# Designing a minibinder against flagellar protein FliT

Target, FliT from Enterobacter: MADKLTRQIALMLQSNERLQQLADEEAWEYFNEEVAAYARGMQALCEFNLSPLAEDVRAQLAQLLAQDERLRQRMSVRLGHLSNNISALLKSNASAQAYHTV

Starting binder: LSLRKYVKFMIEIAEEIKEIKEELKKIEEEIEEEEEEEEEEGEEEKKEKLEKIIVKIQMLLSQFQLLSSFFAMREAMMKKIKEILQ

Computed backbone of the complex, before any changes:
Amino acid sequence: MADKLTRQIALMLQSNERLQQLADEEAWEYFNEEVAAYARGMQALCEFNLSPLAEDVRAQLAQLLAQDERLRQRMSVRLGHLSNNISALLKSNASAQAYHTV
Amino acid sequence: LSLRKYVKFMIEIAEEIKEIKEELKKIEEEIEEEEEEEEEEGEEEKKEKLEKIIVKIQMLLSQFQLLSSFFAMREAMMKKIKEILQ
């Protein structure tokens, strides 16, 4: 059972690295697919009995939390950019509509 | 980042997208009438601009919804894991 937990953590570390790389490449369609898989992996990880943990497993999980926090911070910035871009497009459309309703 | 803020934003955007789709439908009807005479370049250009805007908004909104769901799901799970590591 510890082997399943270690494999799950390793899969999530790899998925986190792929998400960071896909964000760097701005490959957002592939990013969206991978983030869904990452979220499912996170749910599966929470279903393991995490108490008690061997020291090396604790170190791996701490590494995953640090990488997840970096991913979270990056995605928070992207969420802000998405919101701003949507709002800007709507403002552009409203201006075009005002031109036509003279 | 608050989940309620994201839900409110998504509702507001969905309502605005609906309005744009209605405007696009009106423009399509006007173009069909003009196709029986002579195509008016201004109306066709407006149709293409609106179509591009709505496709971009839908794509961006889909990404927004996915990321918002990611934040909501992970927050509770990562809190649980952090407590175990303390």

Nothing was measured in a lab, and both the structures and the effect of each replacement are computational predictions.

## The binder's second helix

Trial 1 combined L1->K, M78->Q and K80->Y and was predicted to destabilize the complex, so the starting design remained the reference. Binder L1 and K80 had only grazed the target, whereas M78, in the second helix, had rested against target M42, L65 and D68. The variant could not be placed reliably. A polar glutamine in that largely hydrophobic patch was a plausible cause, although the replacements were not tested separately.

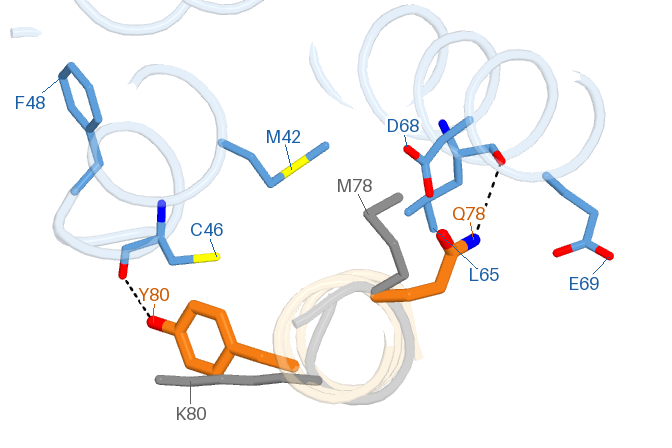
M78->Q and K80->Y near target M42, C46, L65 and D68, with old side chains in gray, new ones in orange and target residues in blue. Here and below, any dashes link polar atoms that lie close in one sampled model; a bond that most other predictions lack is treated as absent in the text.

In trial 2, L67->V was expected to reduce affinity and was dropped. Binder L67, also in the second helix, had lain against target M75, R78 and L79, and with valine no dependable binding arrangement emerged. Valine is shorter and branches next to the backbone, so it may have fallen short of these residues while also suiting the helix less well.

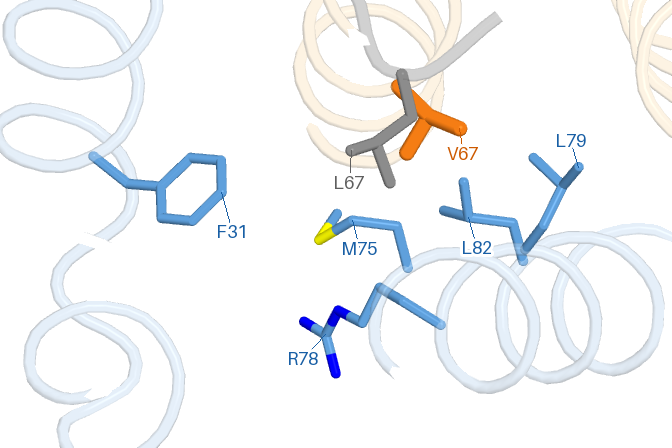
L67->V beside target F31, M75, R78, L79 and L82.

Trial 3 made the single replacement F71->L, and the predicted effect was strongly positive. One turn along from position 67, binder F71 had touched target R72, M75, S76 and L79. Leucine kept only R72 and M75, but elsewhere binder L61 gained a contact with target I86, and binder F70 with target M42. Removing the bulky ring may have let the helix settle more closely along the target. This design became the reference.

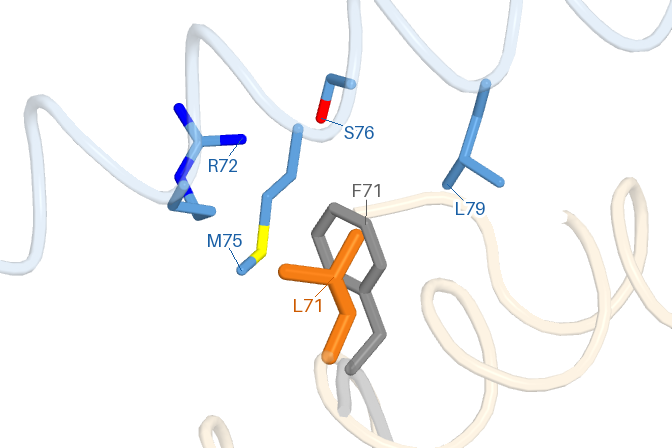
F71->L beside target R72, M75, S76 and L79.

## Polar contacts and the edges of the interface

E23->Q, L66->M and K80->R, in trial 4, left predicted affinity about the same. In the binder's first helix, position 23 went from brushing target Q97 and H100 to forming a hydrogen bond with Q97. Binder M66 kept leucine's contact with target N32 and added V35. Binder R80 formed a hydrogen bond to the backbone of target C46, where lysine had lacked a steady partner. The added contacts brought no clear benefit, and the reference was retained.

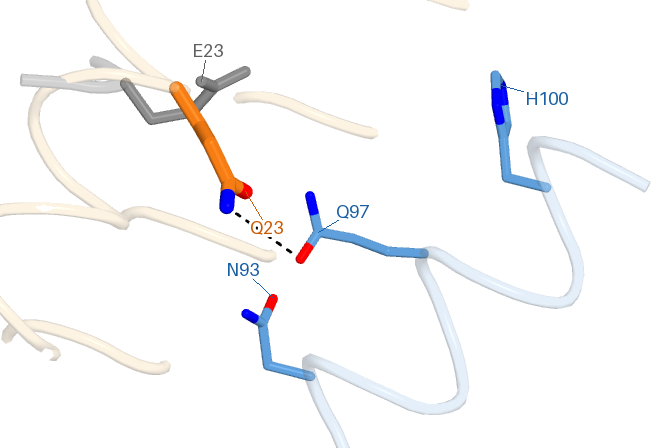
E23->Q near target N93, Q97 and H100.

Trial 5 paired L67->E with K80->D and had a negative predicted effect. Binder E67 still touched target M75 and R78, even forming a salt bridge with R78, but it lost L79. Position 80 had no lasting contact before or after. The first helix also changed its footing, with binder Y6 and F9 losing contacts while E16, I20 and E23 gained others. The salt bridge probably did not repay the cost of placing a charge among hydrophobic side chains, though K80->D may have contributed. Neither replacement was kept.

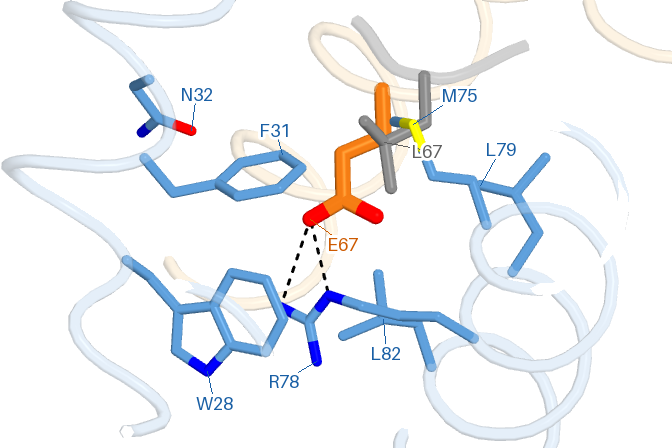
L67->E among target W28, F31, M75, R78 and L79.

With L85->I, trial 6 was predicted to leave the stability of the complex essentially unchanged. Near the binder's C-terminus, isoleucine kept the backbone hydrogen bond to target R58 and the contacts with L61 and L65, but gave up packing against R58 and A62. This end seemed to accept either hydrophobic shape, and the reference kept leucine.

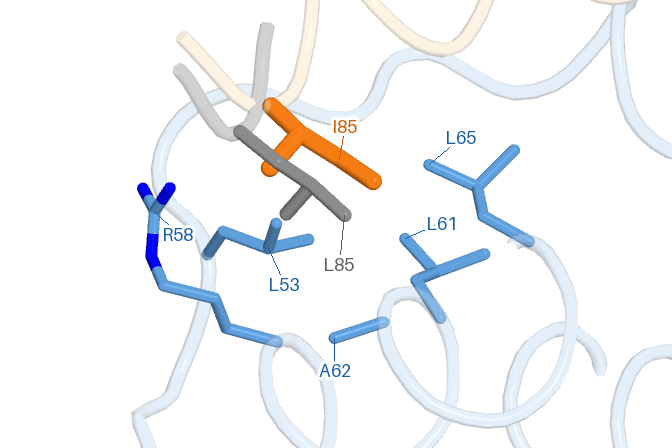
L85->I beside target R58, L61, A62 and L65.

Trial 7 introduced K56->A and R74->Q, which together were expected to reduce affinity. Alanine lost most of the contact that binder K56 had made with target L89. Binder R74 had formed salt bridges with target D68 and E69, and glutamine offered a hydrogen bond to D68 instead, while touching target Y38, M42 and R72. The first helix's contacts shifted as in trial 5. Losing a positive charge beside two acidic residues was a likely cost, but it could not be separated from the loss at position 56. The reference stood.

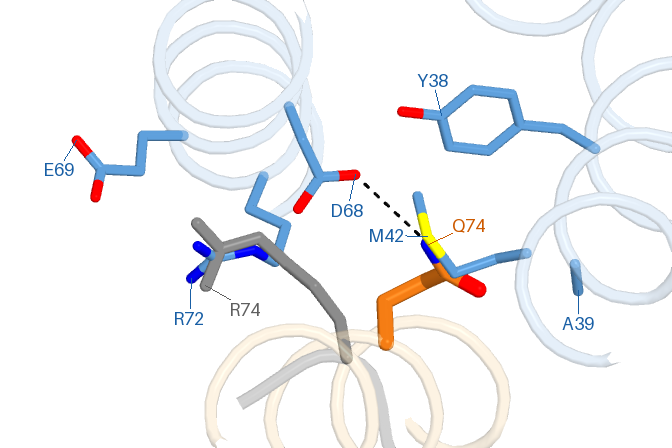
R74->Q among target Y38, M42, D68, E69 and R72.

In trial 8, Q63->I and I84->E were predicted to destabilize the complex severely, and both were discarded. Binder Q63 had formed a hydrogen bond with target R78 and leaned on L82, while binder I84 had touched L50 in a target loop. The variant had no trustworthy placement. Either the loss of a hydrogen-bonding side chain or the new charge beside a leucine could have been responsible.

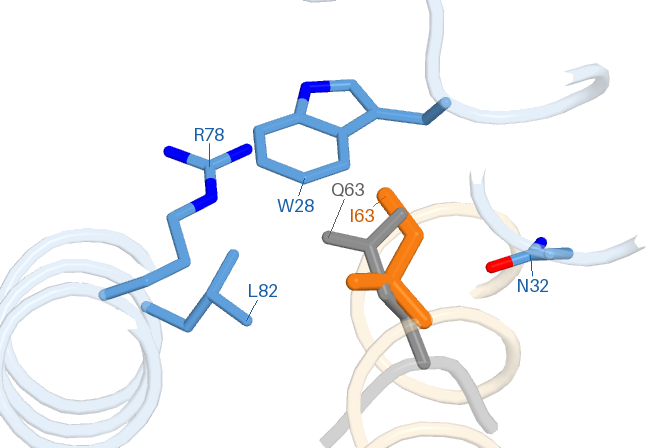
Q63->I near target W28, N32, R78 and L82.

Trial 9 repeated I84->E, this time with E23->T, and the predicted effect was roughly neutral. Binder E84 stayed against target L50 and added a hydrogen bond to its backbone, while binder T23 only skimmed target Q97. Some contacts elsewhere were gained and others lost. Since glutamate at position 84 was tolerated here, Q63->I became the likelier source of the setback in trial 8. The reference did not change.

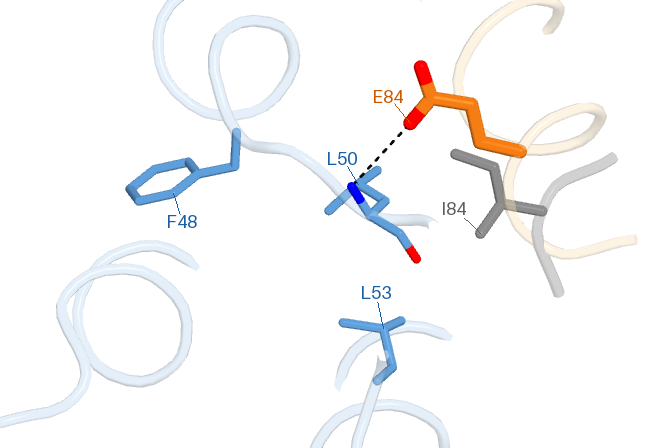
I84->E beside target F48, L50 and L53.

## The patch around target M75

Y6->D, L67->M and L71->R came together in trial 10 and were predicted to stabilize the complex. Binder M67 kept leucine's contacts with target M75, R78 and L79 and also reached W28 and F31, aromatic partners that suit a flexible, sulfur-containing chain. Binder R71 retained target R72 and M75, added L79 and formed a hydrogen bond to S76. Meanwhile, position 6 nearly lost touch with target L79, and binder F70 lost target Y38, A39 and M42. The longer reach at 67 and 71 may have outweighed those losses, although no replacement could be credited alone. All three entered the reference.

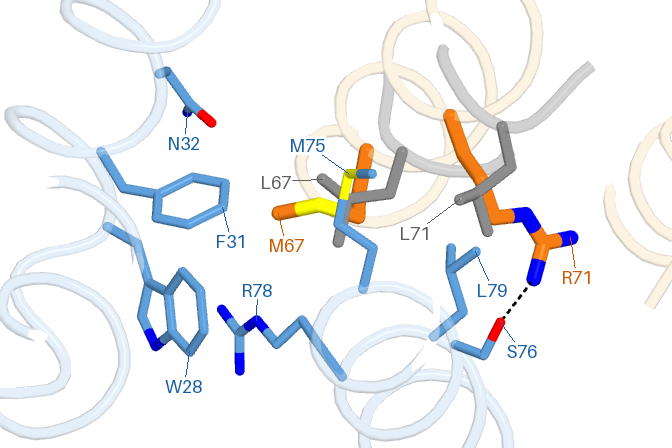
L67->M and L71->R among target W28, F31, M75, S76, R78 and L79.

Trial 11 tested M67->E alone, with a strongly negative predicted effect. Methionine had spanned target W28, F31, M75, R78 and L79, and the glutamate variant could not be positioned with confidence. Together with trials 2 and 5, this suggested that the site needed a hydrophobic side chain of sufficient length, despite the nearby positive charge of target R78. Methionine stayed.

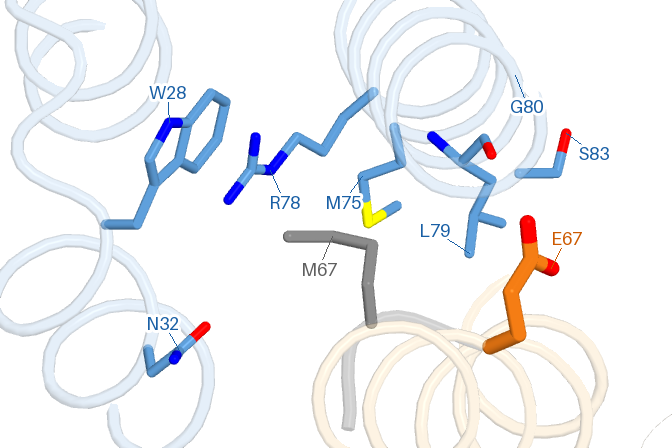
M67->E, with the variant laid onto the earlier design's pose, near target W28, M75, R78 and L79.

## The surfaces around target I86 and M42

In trial 12, L60->Y was expected to make little difference to affinity. In the binder's second helix, tyrosine preserved leucine's contacts with target L82, N85 and I86 and extended to L89. The site apparently had room for a ring without rewarding it, so the reference kept leucine.

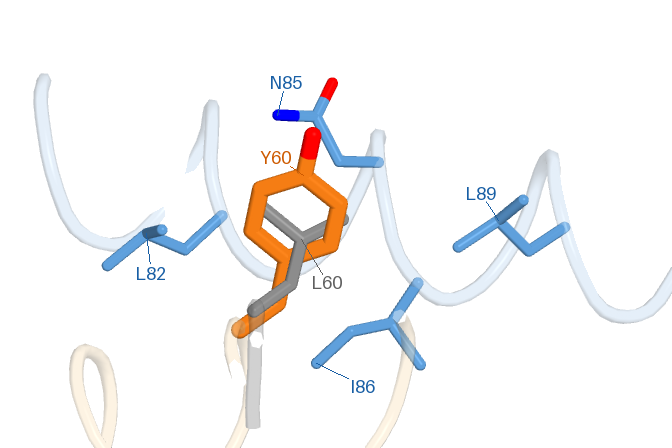
L60->Y beside target L82, N85, I86 and L89.

Trial 13 combined I13->S, I20->L and F64->M and was predicted to destabilize the complex greatly. Binder I13 had rested on target I86, whereas serine found no steady partner. Binder L20 now met I86, and M64 kept phenylalanine's contacts with target L79, L82 and S83. Binder F9 also lost target S83 and I86 as the first helix's contacts rearranged. Removing a hydrophobic support at position 13 may have unseated that helix, though the other replacements could have shared the blame. None was carried forward.

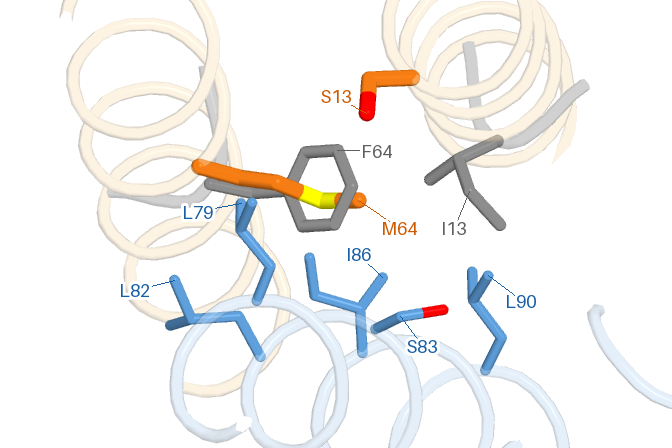
F64->M and I13->S near target L79, L82, S83, I86 and L90.

I57->A, Q63->M and I84->F, in trial 14, were expected to reduce affinity sharply, and the reference was retained. No reliable bound structure was obtained. Alanine would remove most of the side chain that had covered target L89 and L90, methionine could not reproduce glutamine's hydrogen bond to target R78, and phenylalanine added bulk beside target L50. The result fitted the suspicion that binder Q63 mattered, without isolating it.

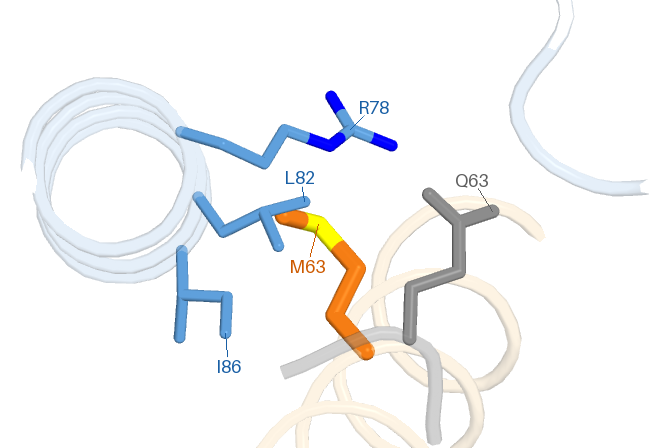
Q63->M, with the variant laid onto the earlier design's pose, near target R78, L82 and I86.

Trial 15 paired I57->L with M78->F and was expected to enhance affinity. Binder L57 kept target L89 and L90 and added I86. Binder F78 kept target M42, L65 and D68 and added Y38 and L64. Elsewhere, binder F70 regained target Y38 and binder R74 met target M75, while binder L61 and I81 lost contacts. Fuller hydrophobic packing at the two replaced sites probably helped, though their shares were unknown. Both replacements joined the reference.

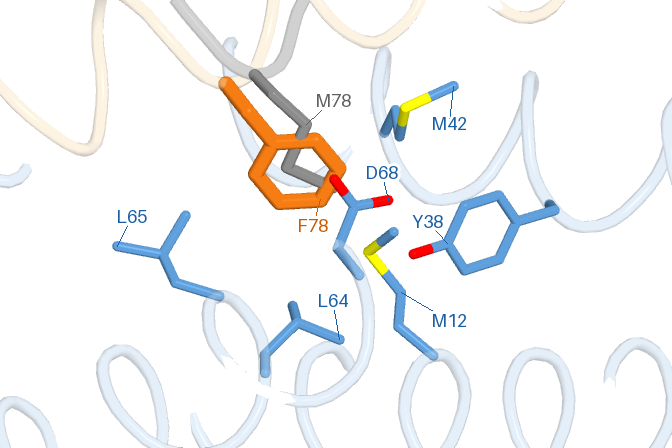
M78->F among target M12, Y38, M42, L64, L65 and D68.

For L60->K, in trial 16, the predicted effect was negative. Binder L60 had touched target N85 and I86, and lysine held on to I86 alone. Since tyrosine had been tolerated here, charge beside a hydrophobic surface seemed a likelier problem than size. Leucine was kept.

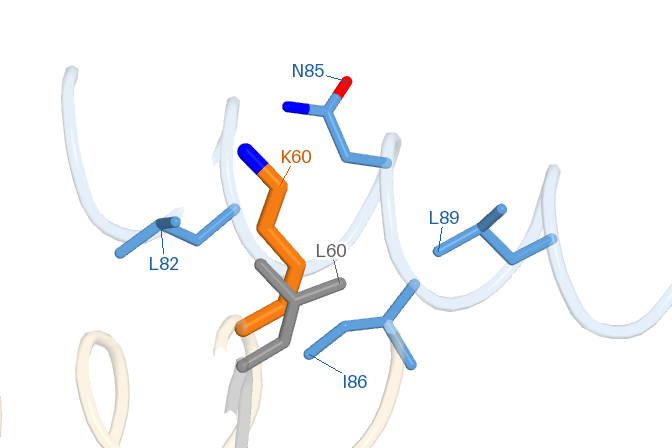
L60->K beside target L82, N85, I86 and L89.

## The interface as a whole

The best design came from trial 15. It carried Y6->D, I57->L, L67->M, F71->R (by way of leucine) and M78->F. Its interface was modelled with confidence, and it was predicted to form a far more stable complex than the starting binder.

Final binder: LSLRKDVKFMIEIAEEIKEIKEELKKIEEEIEEEEEEEEEEGEEEKKEKLEKIIVKLQMLLSQFQLMSSFRAMREAMFKKIKEILQ

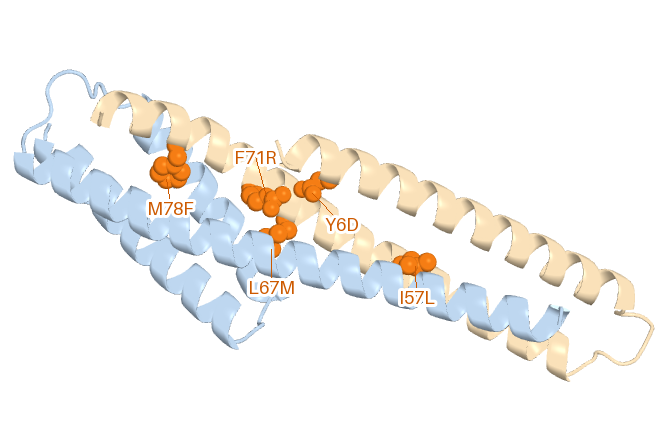
The final complex, with the target in pale blue, the binder in pale orange and side chains that differ from the start as orange spheres.

The predictions favored a binder whose second helix carried most of the interface on a long hydrophobic face. The best combination placed leucine at 57 against target I86, L89 and L90, methionine at 67 against target W28, F31 and M75, and phenylalanine at 78 among target Y38, M42, L64 and L65. Position 71 did much better with leucine than phenylalanine, and arginine there was part of a further gain. From the first helix, binder F9 and I13 supplied hydrophobic support at target I86.

The predictions also favored keeping two polar residues, binder Q63 for its hydrogen bond to target R78 and binder R74 for its salt bridge with target D68, although both were tested only alongside other replacements. Binder positions 23, 66, 80, 84 and 85 accepted some variation without clear gain. The clearest things to avoid were valine or glutamate at 67 and lysine at 60. With less certainty, the predictions also argued against serine at 13, alanine at 56 or 57, and glutamine at 78.